# A nanobody against dTTP/UTP pyrophosphatase

The target was dTTP/UTP pyrophosphatase from Gammaproteobacteria: MNLVLASTSPRRKELLTHIGLGRSDFTFEQVAPDIDETPRSGELPRDYVQRLAAEKAQAGLALCSDMSQPAVLGSDTIVVLENEILGKPVDDADAKRVLRALSGRAHTVMTAVALANANHTAMRLVETLVRFCVLSDADIDAYVASQEPMDKAGSYGIQGLGGCFVESIDGSYSCVVGLPLVETRQLLSEAGII

The starting nanobody, numbered sequentially along its chain: QVQLQESGGGLVQAGGSLRLSCTTSGFTFSNVYMSWFRQAPGEEREFVGAINAATGTTDYADSVKGRFTISRDNAKNTFYLQMNSLKTEDTAVYYCARESGFSAGGDDYVWGQGTQVTVSS

Predicted starting complex, target first:
Amino acid sequence: MNLVLASTSPRRKELLTHIGLGRSDFTFEQVAPDIDETPRSGELPRDYVQRLAAEKAQAGLALCSDMSQPAVLGSDTIVVLENEILGKPVDDADAKRVLRALSGRAHTVMTAVALANANHTAMRLVETLVRFCVLSDADIDAYVASQEPMDKAGSYGIQGLGGCFVESIDGSYSCVVGLPLVETRQLLSEAGII
Amino acid sequence: QVQLQESGGGLVQAGGSLRLSCTTSGFTFSNVYMSWFRQAPGEEREFVGAINAATGTTDYADSVKGRFTISRDNAKNTFYLQMNSLKTEDTAVYYCARESGFSAGGDDYVWGQGTQVTVSS
């Protein structure tokens, strides 16, 4: 099986490179699938994120027609509060609204990973509970003024300034970042790639 | 608001060189990747290379390794694509892109307008 990442994200590429644990024989190619990420009416967050991961993997597989025995990895990540998917803020006020909603509470980050080949698509869904400390209006204002939240689902980034707000995580850190490394290694091991 | 503007495209003979620029505006944070993509007529958009804005680490597609170099100028908020030993198959619209970040991100990007590079034989 020849591993392909169905993502051009350098961050996901960097995370996937760690899977090899420094082995020089762990390599993969990349493809850029383009899919419709519109949520379907009535679709639950867990179903949505799994569908997107699978569709990215399958769309990526269709791009690999010239490759011998491709195994294509797709992934999608969402932020969920009380069954609502929190997208990117539309403006500063929206970012502040979302940060106030997350303040002092836990929310769920869901990352789905799919591995597709000619015969089937294998799936892992990873859910991580992320708890924010209580945020003051001053901290919310300062964070939004930085503009860091404006291109991030959930209006924060754990690896950046928004890391100051994360009191605890129950689950997978790499799930929150965008590719759950343990579960991805399990999929690749089951497929005989590692 | 982050905005990206490419420049430096044009017509060049095969074997020649061209330097593309991508000027950014808005705030840039240390864990942001800046990427170059290209799209030839009738083709899918293709990854060319990326630079980690924090570390300066670069990565390239196999088709351009050794010929293309990505660099940055922090003082000018500008990223460059130096293209050497150009081939006719390098003809495309070149886009710079910034990953839209993942606290829970996907493969979402902020794209520039693109600049045409045409390599004649």

All structures were predicted, and every verdict on binding came from scoring those models, not from measurement.

## The binder's loops

The first variant made S35T in CDR1 and S103G/Y109V in CDR3. The starting nanobody could not be placed reliably on the target, so the old residues had no assignable partners. The variant scored below the start, which remained the incumbent. Its placement was also uncertain, leaving no contacts to explain the result.

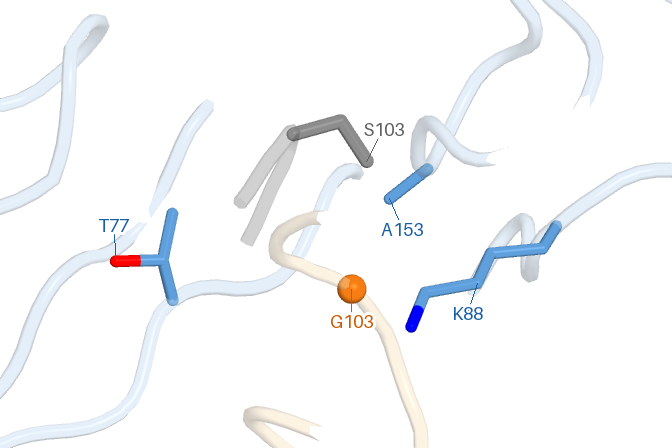
S103G near target T77, K88 and A153, with the old binder laid onto the new pose (old side chain gray, new orange, target residues blue). Each close-up shows one of several predicted models, with close polar atoms joined by dashes; the text goes by what most predictions agree on, which may be fewer bonds.

Next, F29Y/S30E/N31D/Y33W added acidic groups and larger aromatics to CDR1, again at positions without known partners. This too scored below the start. No dependable binding mode emerged, and no single change could be blamed.

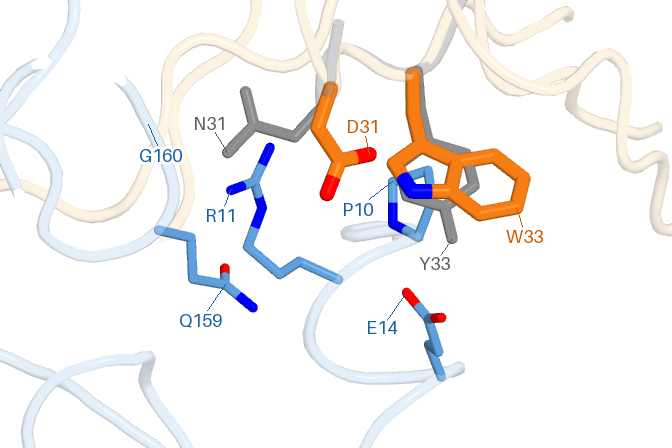
Y33W and N31D with target P10, R11, E14, Q159 and G160.

F29Y/N31D/Y33K/D107I put a lysine in CDR1 and removed an acid from CDR3 of the same unplaced binder. It scored below the incumbent, with a pose too doubtful to suggest why.

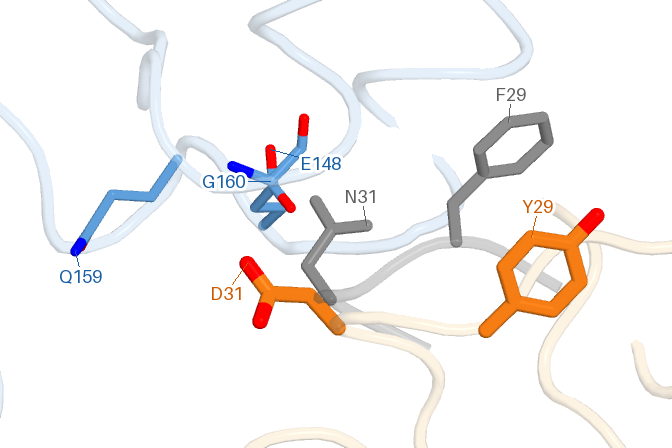
N31D and F29Y near target E148, Q159 and G160, with the old binder laid onto the new pose.

F29L/N31D/D59W combined changes in CDR1 with a tryptophan in CDR2, where the old aspartate likewise had no known partner. The variant scored above the start and became the incumbent.

An interface could now be read. Binder D31 formed a salt bridge with target R11, made a backbone hydrogen bond to target K152, and lay against target E148, Q159 and G160. Binder W59 covered P10, K13 and E14 on a target helix, while binder L29 made no lasting contact. An indole suits a proline ring and the aliphatic stems of charged side chains, so W59 plausibly helped seat the binder. Credit could not be divided, although D31 had been insufficient in the earlier combinations.

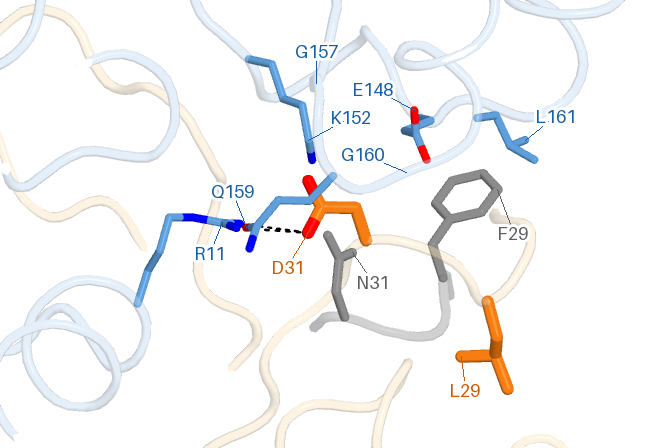
N31D and F29L with target R11, E148, K152, Q159 and G160.

## CDR1, CDR2 and the target helix at P10–E14

S30G/D31N/W59D restored the original residues at positions 31 and 59, which faced this helix. It also removed the side chain of binder S30, which hydrogen-bonded to target E148 and touched target L161. The result scored far below the incumbent and had no reliable pose. Losing both the salt bridge and the indole was a likely cause.

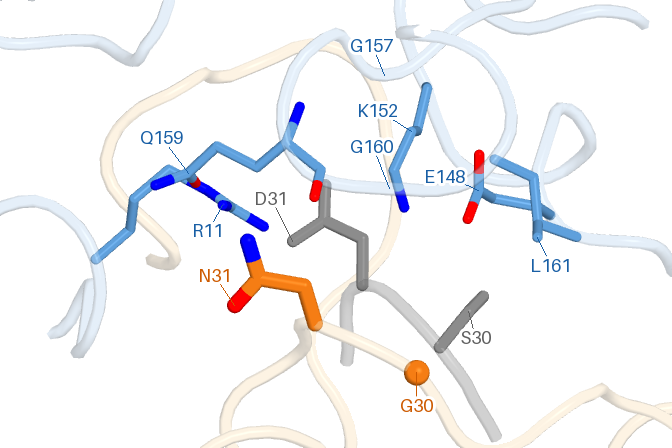
D31N and S30G near target R11, E148, K152 and L161, with the variant laid onto the earlier pose.

Y33W alone enlarged a binder residue that rested on target P10, R11 and E14 and hydrogen-bonded to E14. It scored below the incumbent, and the placement became uncertain. In this setting, the bulkier ring apparently fitted less well than tyrosine.

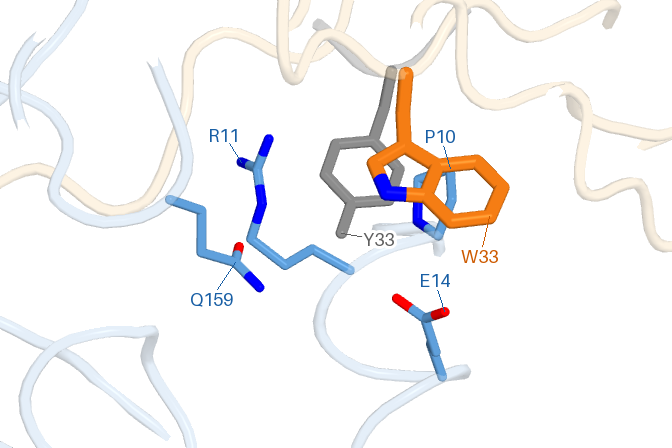
Y33W with target P10, R11, E14 and Q159.

S30T/D31N/W59D kept a hydroxyl where the binder met target E148, while replacing the acid at target R11 and the indole on the helix. Scoring far below the incumbent, it lost its defined pose. Since the hydroxyl brought no rescue, suspicion fell on D31N, W59D or both.

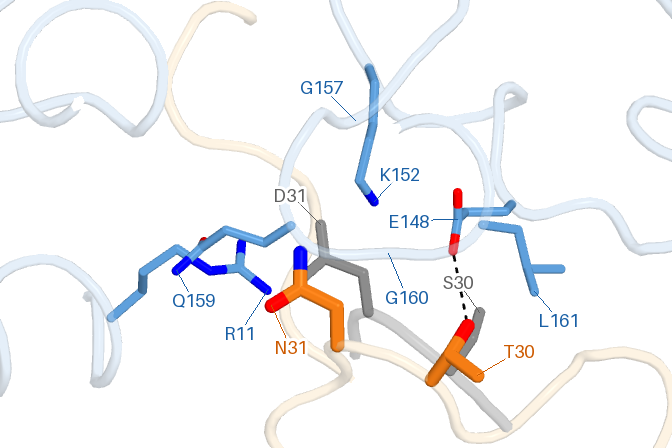
D31N and S30T with target R11, E148, K152 and L161.

S30G/D31N/W59D/G106S altered those same contacts along with binder G106, whose backbone hydrogen-bonded to target E37. Again the variant scored far below the incumbent and could not be placed with confidence. The other changes had already done this without G106S, so its own effect was unreadable.

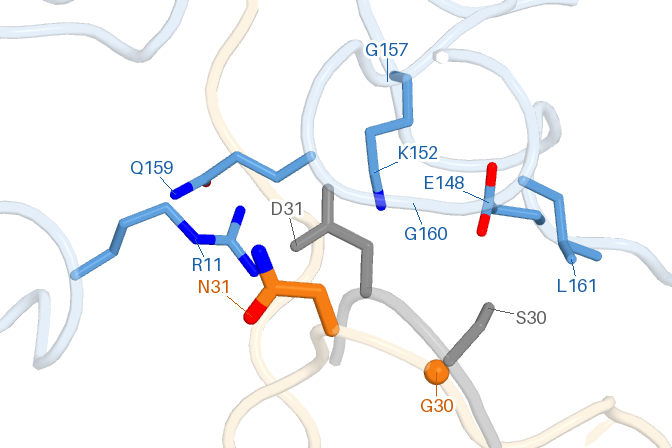
D31N and S30G beside target R11, E148, K152 and Q159.

## CDR3 and its neighbours at the interface

Y33W/G101S/D108E changed the binder's tyrosine on the helix, a glycine that grazed target R11 and D151, and an aspartate that formed a salt bridge with target K88. It scored far below the incumbent, leaving no trustworthy pose. The drop exceeded that for Y33W alone, suggesting that a side chain at 101, a longer acid at 108, or both carried a further cost.

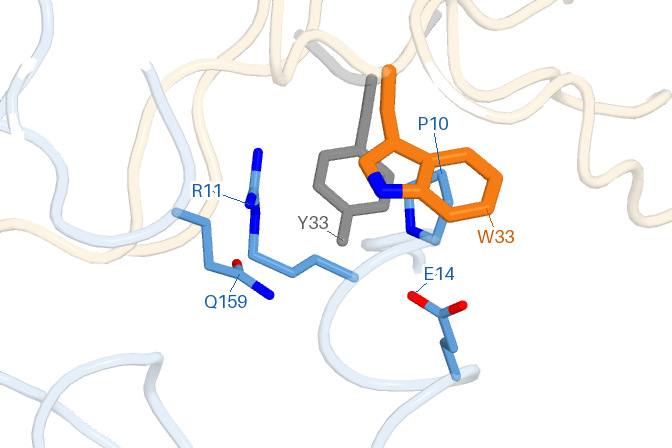
Y33W beside target P10, R11, E14 and Q159.

Y33W/F102I/S103P/Y109F paired the same tryptophan with other CDR3 changes. Binder F102 had touched target V177 and shared a main-chain hydrogen bond with target A153. Binder S103 had rested on target K88, and binder Y109 had hydrogen-bonded to the backbone of target T8. This combination scored above the incumbent and replaced it.

The pose shifted. Binder I102 met target T77, and binder P103 nestled against target V79, Y156 and I158, bonding backbone to backbone with I158. Binder F109 and W33 both lay on target P10, and W33 kept a hydrogen bond to target E14. Elsewhere, binder Q1, F37 and E99 gained contacts with target Q147, T8 and R11, respectively, while binder T28 left target S146 and binder S30 lost its bond to target E148.

A rigid, nonpolar proline plausibly suited the hydrophobic patch, though no variant isolated it. The CDR3 changes either accommodated W33 or outweighed its cost.

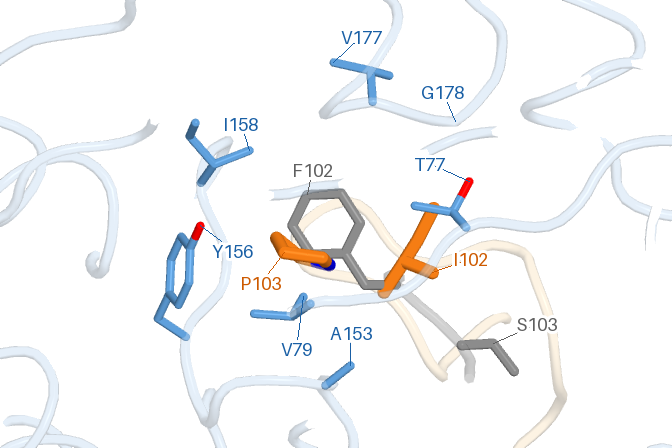
F102I and S103P with target T77, V79, A153, Y156, I158 and V177.

## The rim and centre of the interface

A54G removed a methyl group from a CDR2 position with no persistent target contact. The variant scored above the incumbent and was carried forward. Binder G54 found no steady partner either, and target R11 lost its packing with binder A104 and its hydrogen bond with binder G105. The contacts did not explain the gain, although greater backbone freedom was one possibility.

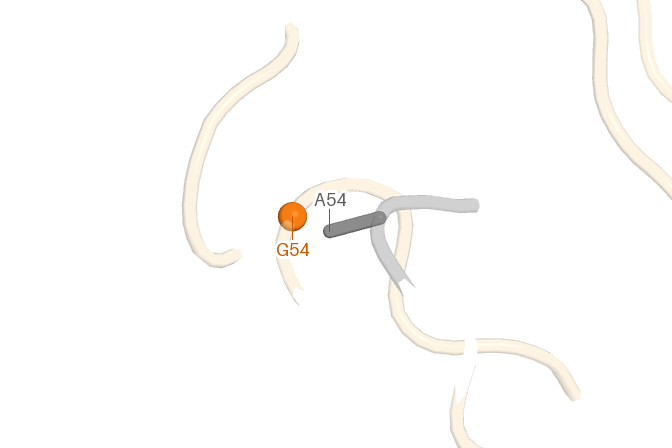
A54G, with no target residue near enough to be drawn.

W33Y/W59D/P103G/F109Y replaced the binder's aromatics around target P10, together with its proline against target V79, Y156 and I158. It scored far below the incumbent, and no clear placement survived. Disturbing both nonpolar patches at once was probably responsible.

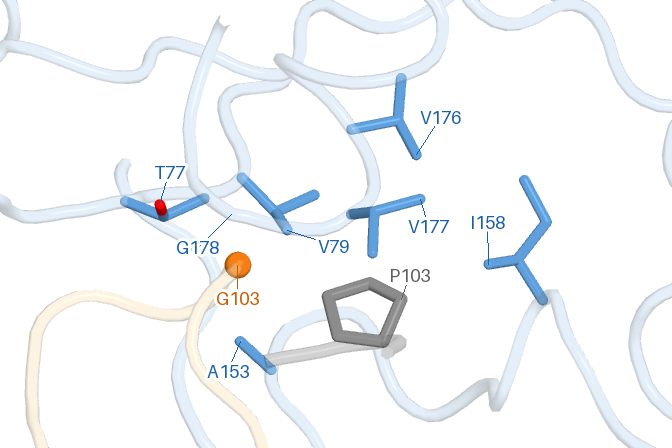
P103G near target T77, V79, I158 and V177, with the variant laid onto the earlier pose.

G26N/S30T/A53S concerned the rim: binder G26 only brushed target S146, binder S30 only brushed target Q159, and binder A53 had no steady partner. Scoring above the incumbent, this variant took its place. Binder N26 now lay against target Q147, while T30 and S53 were no more engaged than their predecessors. Binder G105 gained a backbone hydrogen bond to target K152, and binder A104 lost one to target R11. The added rim contact may have helped, as may the adjustment in CDR3.

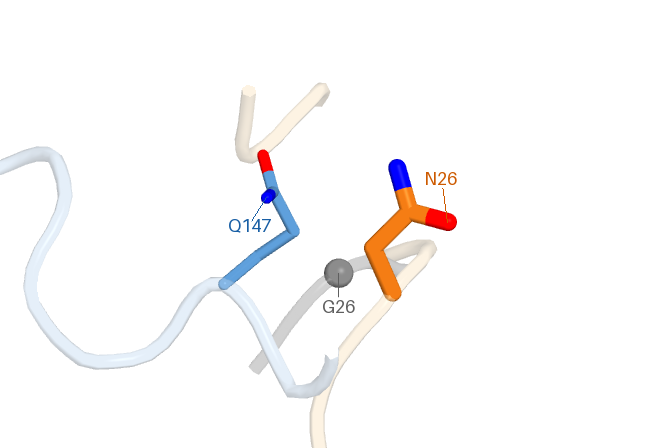
G26N with target Q147.

## The charged contacts and the CDR3 tip

S35I/E99H/G105A changed a binder serine that lightly touched target P10, a glutamate salt-bridged to target R11, and the glycine bonded to target K152. The variant scored far below the incumbent. It adopted a different pose, with binder I35 on target A142 and binder H99 against target A138 and D141, hydrogen-bonding to the latter. Binder A105 had no stable partner. Histidine cannot replace an acid opposite arginine, which may have contributed to the move.

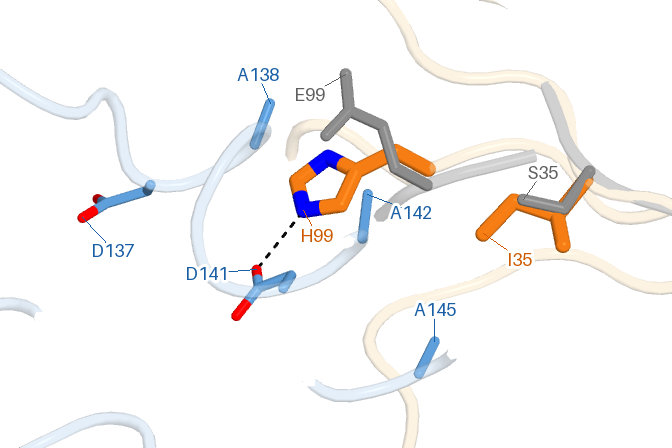
E99H and S35I near target A138, D141 and A142, with the old binder laid onto the new pose.

P103I/G105Y/D107N altered the binder's proline at target I158, its glycine at target K152, and an aspartate that paired with target R12 but sat near the like-charged target D76. This scored far below the incumbent and yielded no credible pose. Any relief of repulsion was presumably outweighed by added bulk in the loop or by the lost salt bridge.

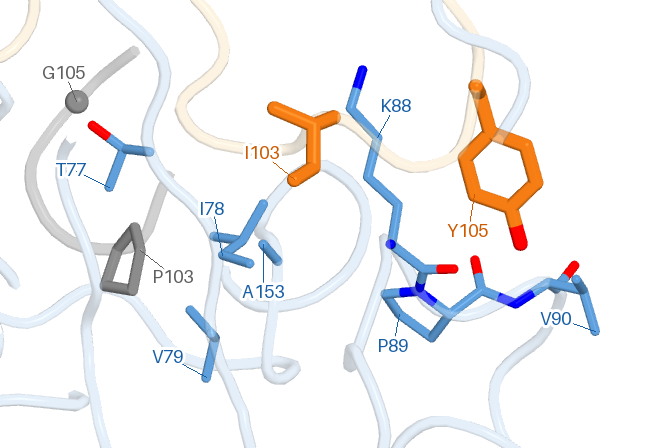
P103I and G105Y near target T77, V79, K88 and A153, with the variant laid onto the earlier pose.

N26Y/D31Y/W33Y/P103L changed the binder's partners for target Q147, R11, E14 and I158, respectively. Here the design scored far below the incumbent. In a shifted pose, binder Y26 and Y33 kept their predecessors' contacts, but binder Y31 lay on target Q159 without a salt bridge, and binder L103 merely skimmed target T77, D151 and K152. Binder W59, G101 and A104 also lost contacts with target P10, A153 and Q159, respectively. D31Y and P103L therefore seemed the likeliest causes.

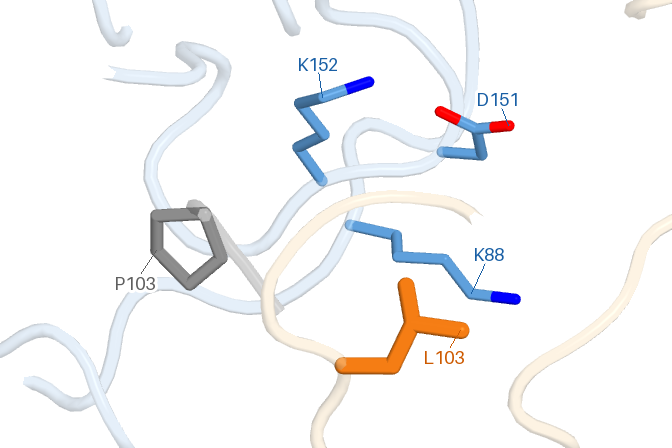
P103L near target K88, D151 and K152, with the old binder laid onto the new pose.

## The interface as a whole

The best design carried G26N/F29L/S30T/N31D/Y33W/A53S/A54G/D59W/F102I/S103P/Y109F. It scored far above the start, and its interface was predicted with moderate confidence.

Its sequence: QVQLQESGGGLVQAGGSLRLSCTTSNFTLTDVWMSWFRQAPGEEREFVGAINSGTGTTWYADSVKGRFTISRDNAKNTFYLQMNSLKTEDTAVYYCARESGIPAGGDDFVWGQGTQVTVSS

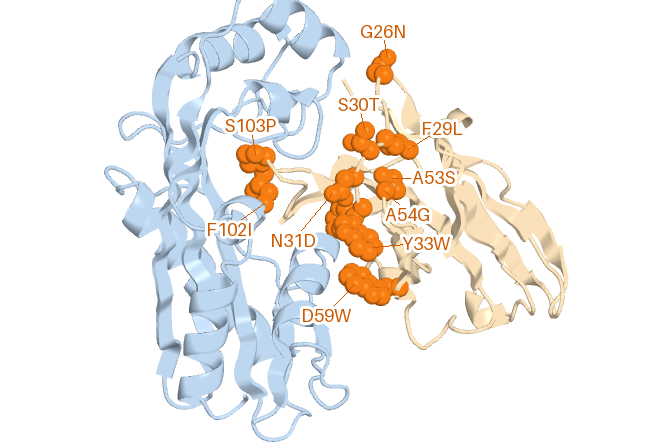
The final complex, with the target pale blue, the binder pale orange and side chains that differ from the start as orange spheres.

The predictions favored a binder that covered two nonpolar patches and matched the surrounding charges. Aromatic binder residues W33, W59 and F109 gathered around target P10, although tryptophan at 33 succeeded only alongside the remodelled CDR3. Nonpolar binder I102, P103 and A104 met target T77, V79, Y156, I158, V176 and V177. Acids served the target's basic residues: binder D31 and E99 for R11, D107 for R12, and D108 for K88. Binder glycines 101, 105 and 106 supplied backbone hydrogen bonds, and the rim accepted small or polar side chains.

Because most changes came in groups, the cautions are inferences. The models disfavored variants that removed those acids, put aspartate at binder position 59, replaced binder P103, or gave the CDR3 glycines side chains.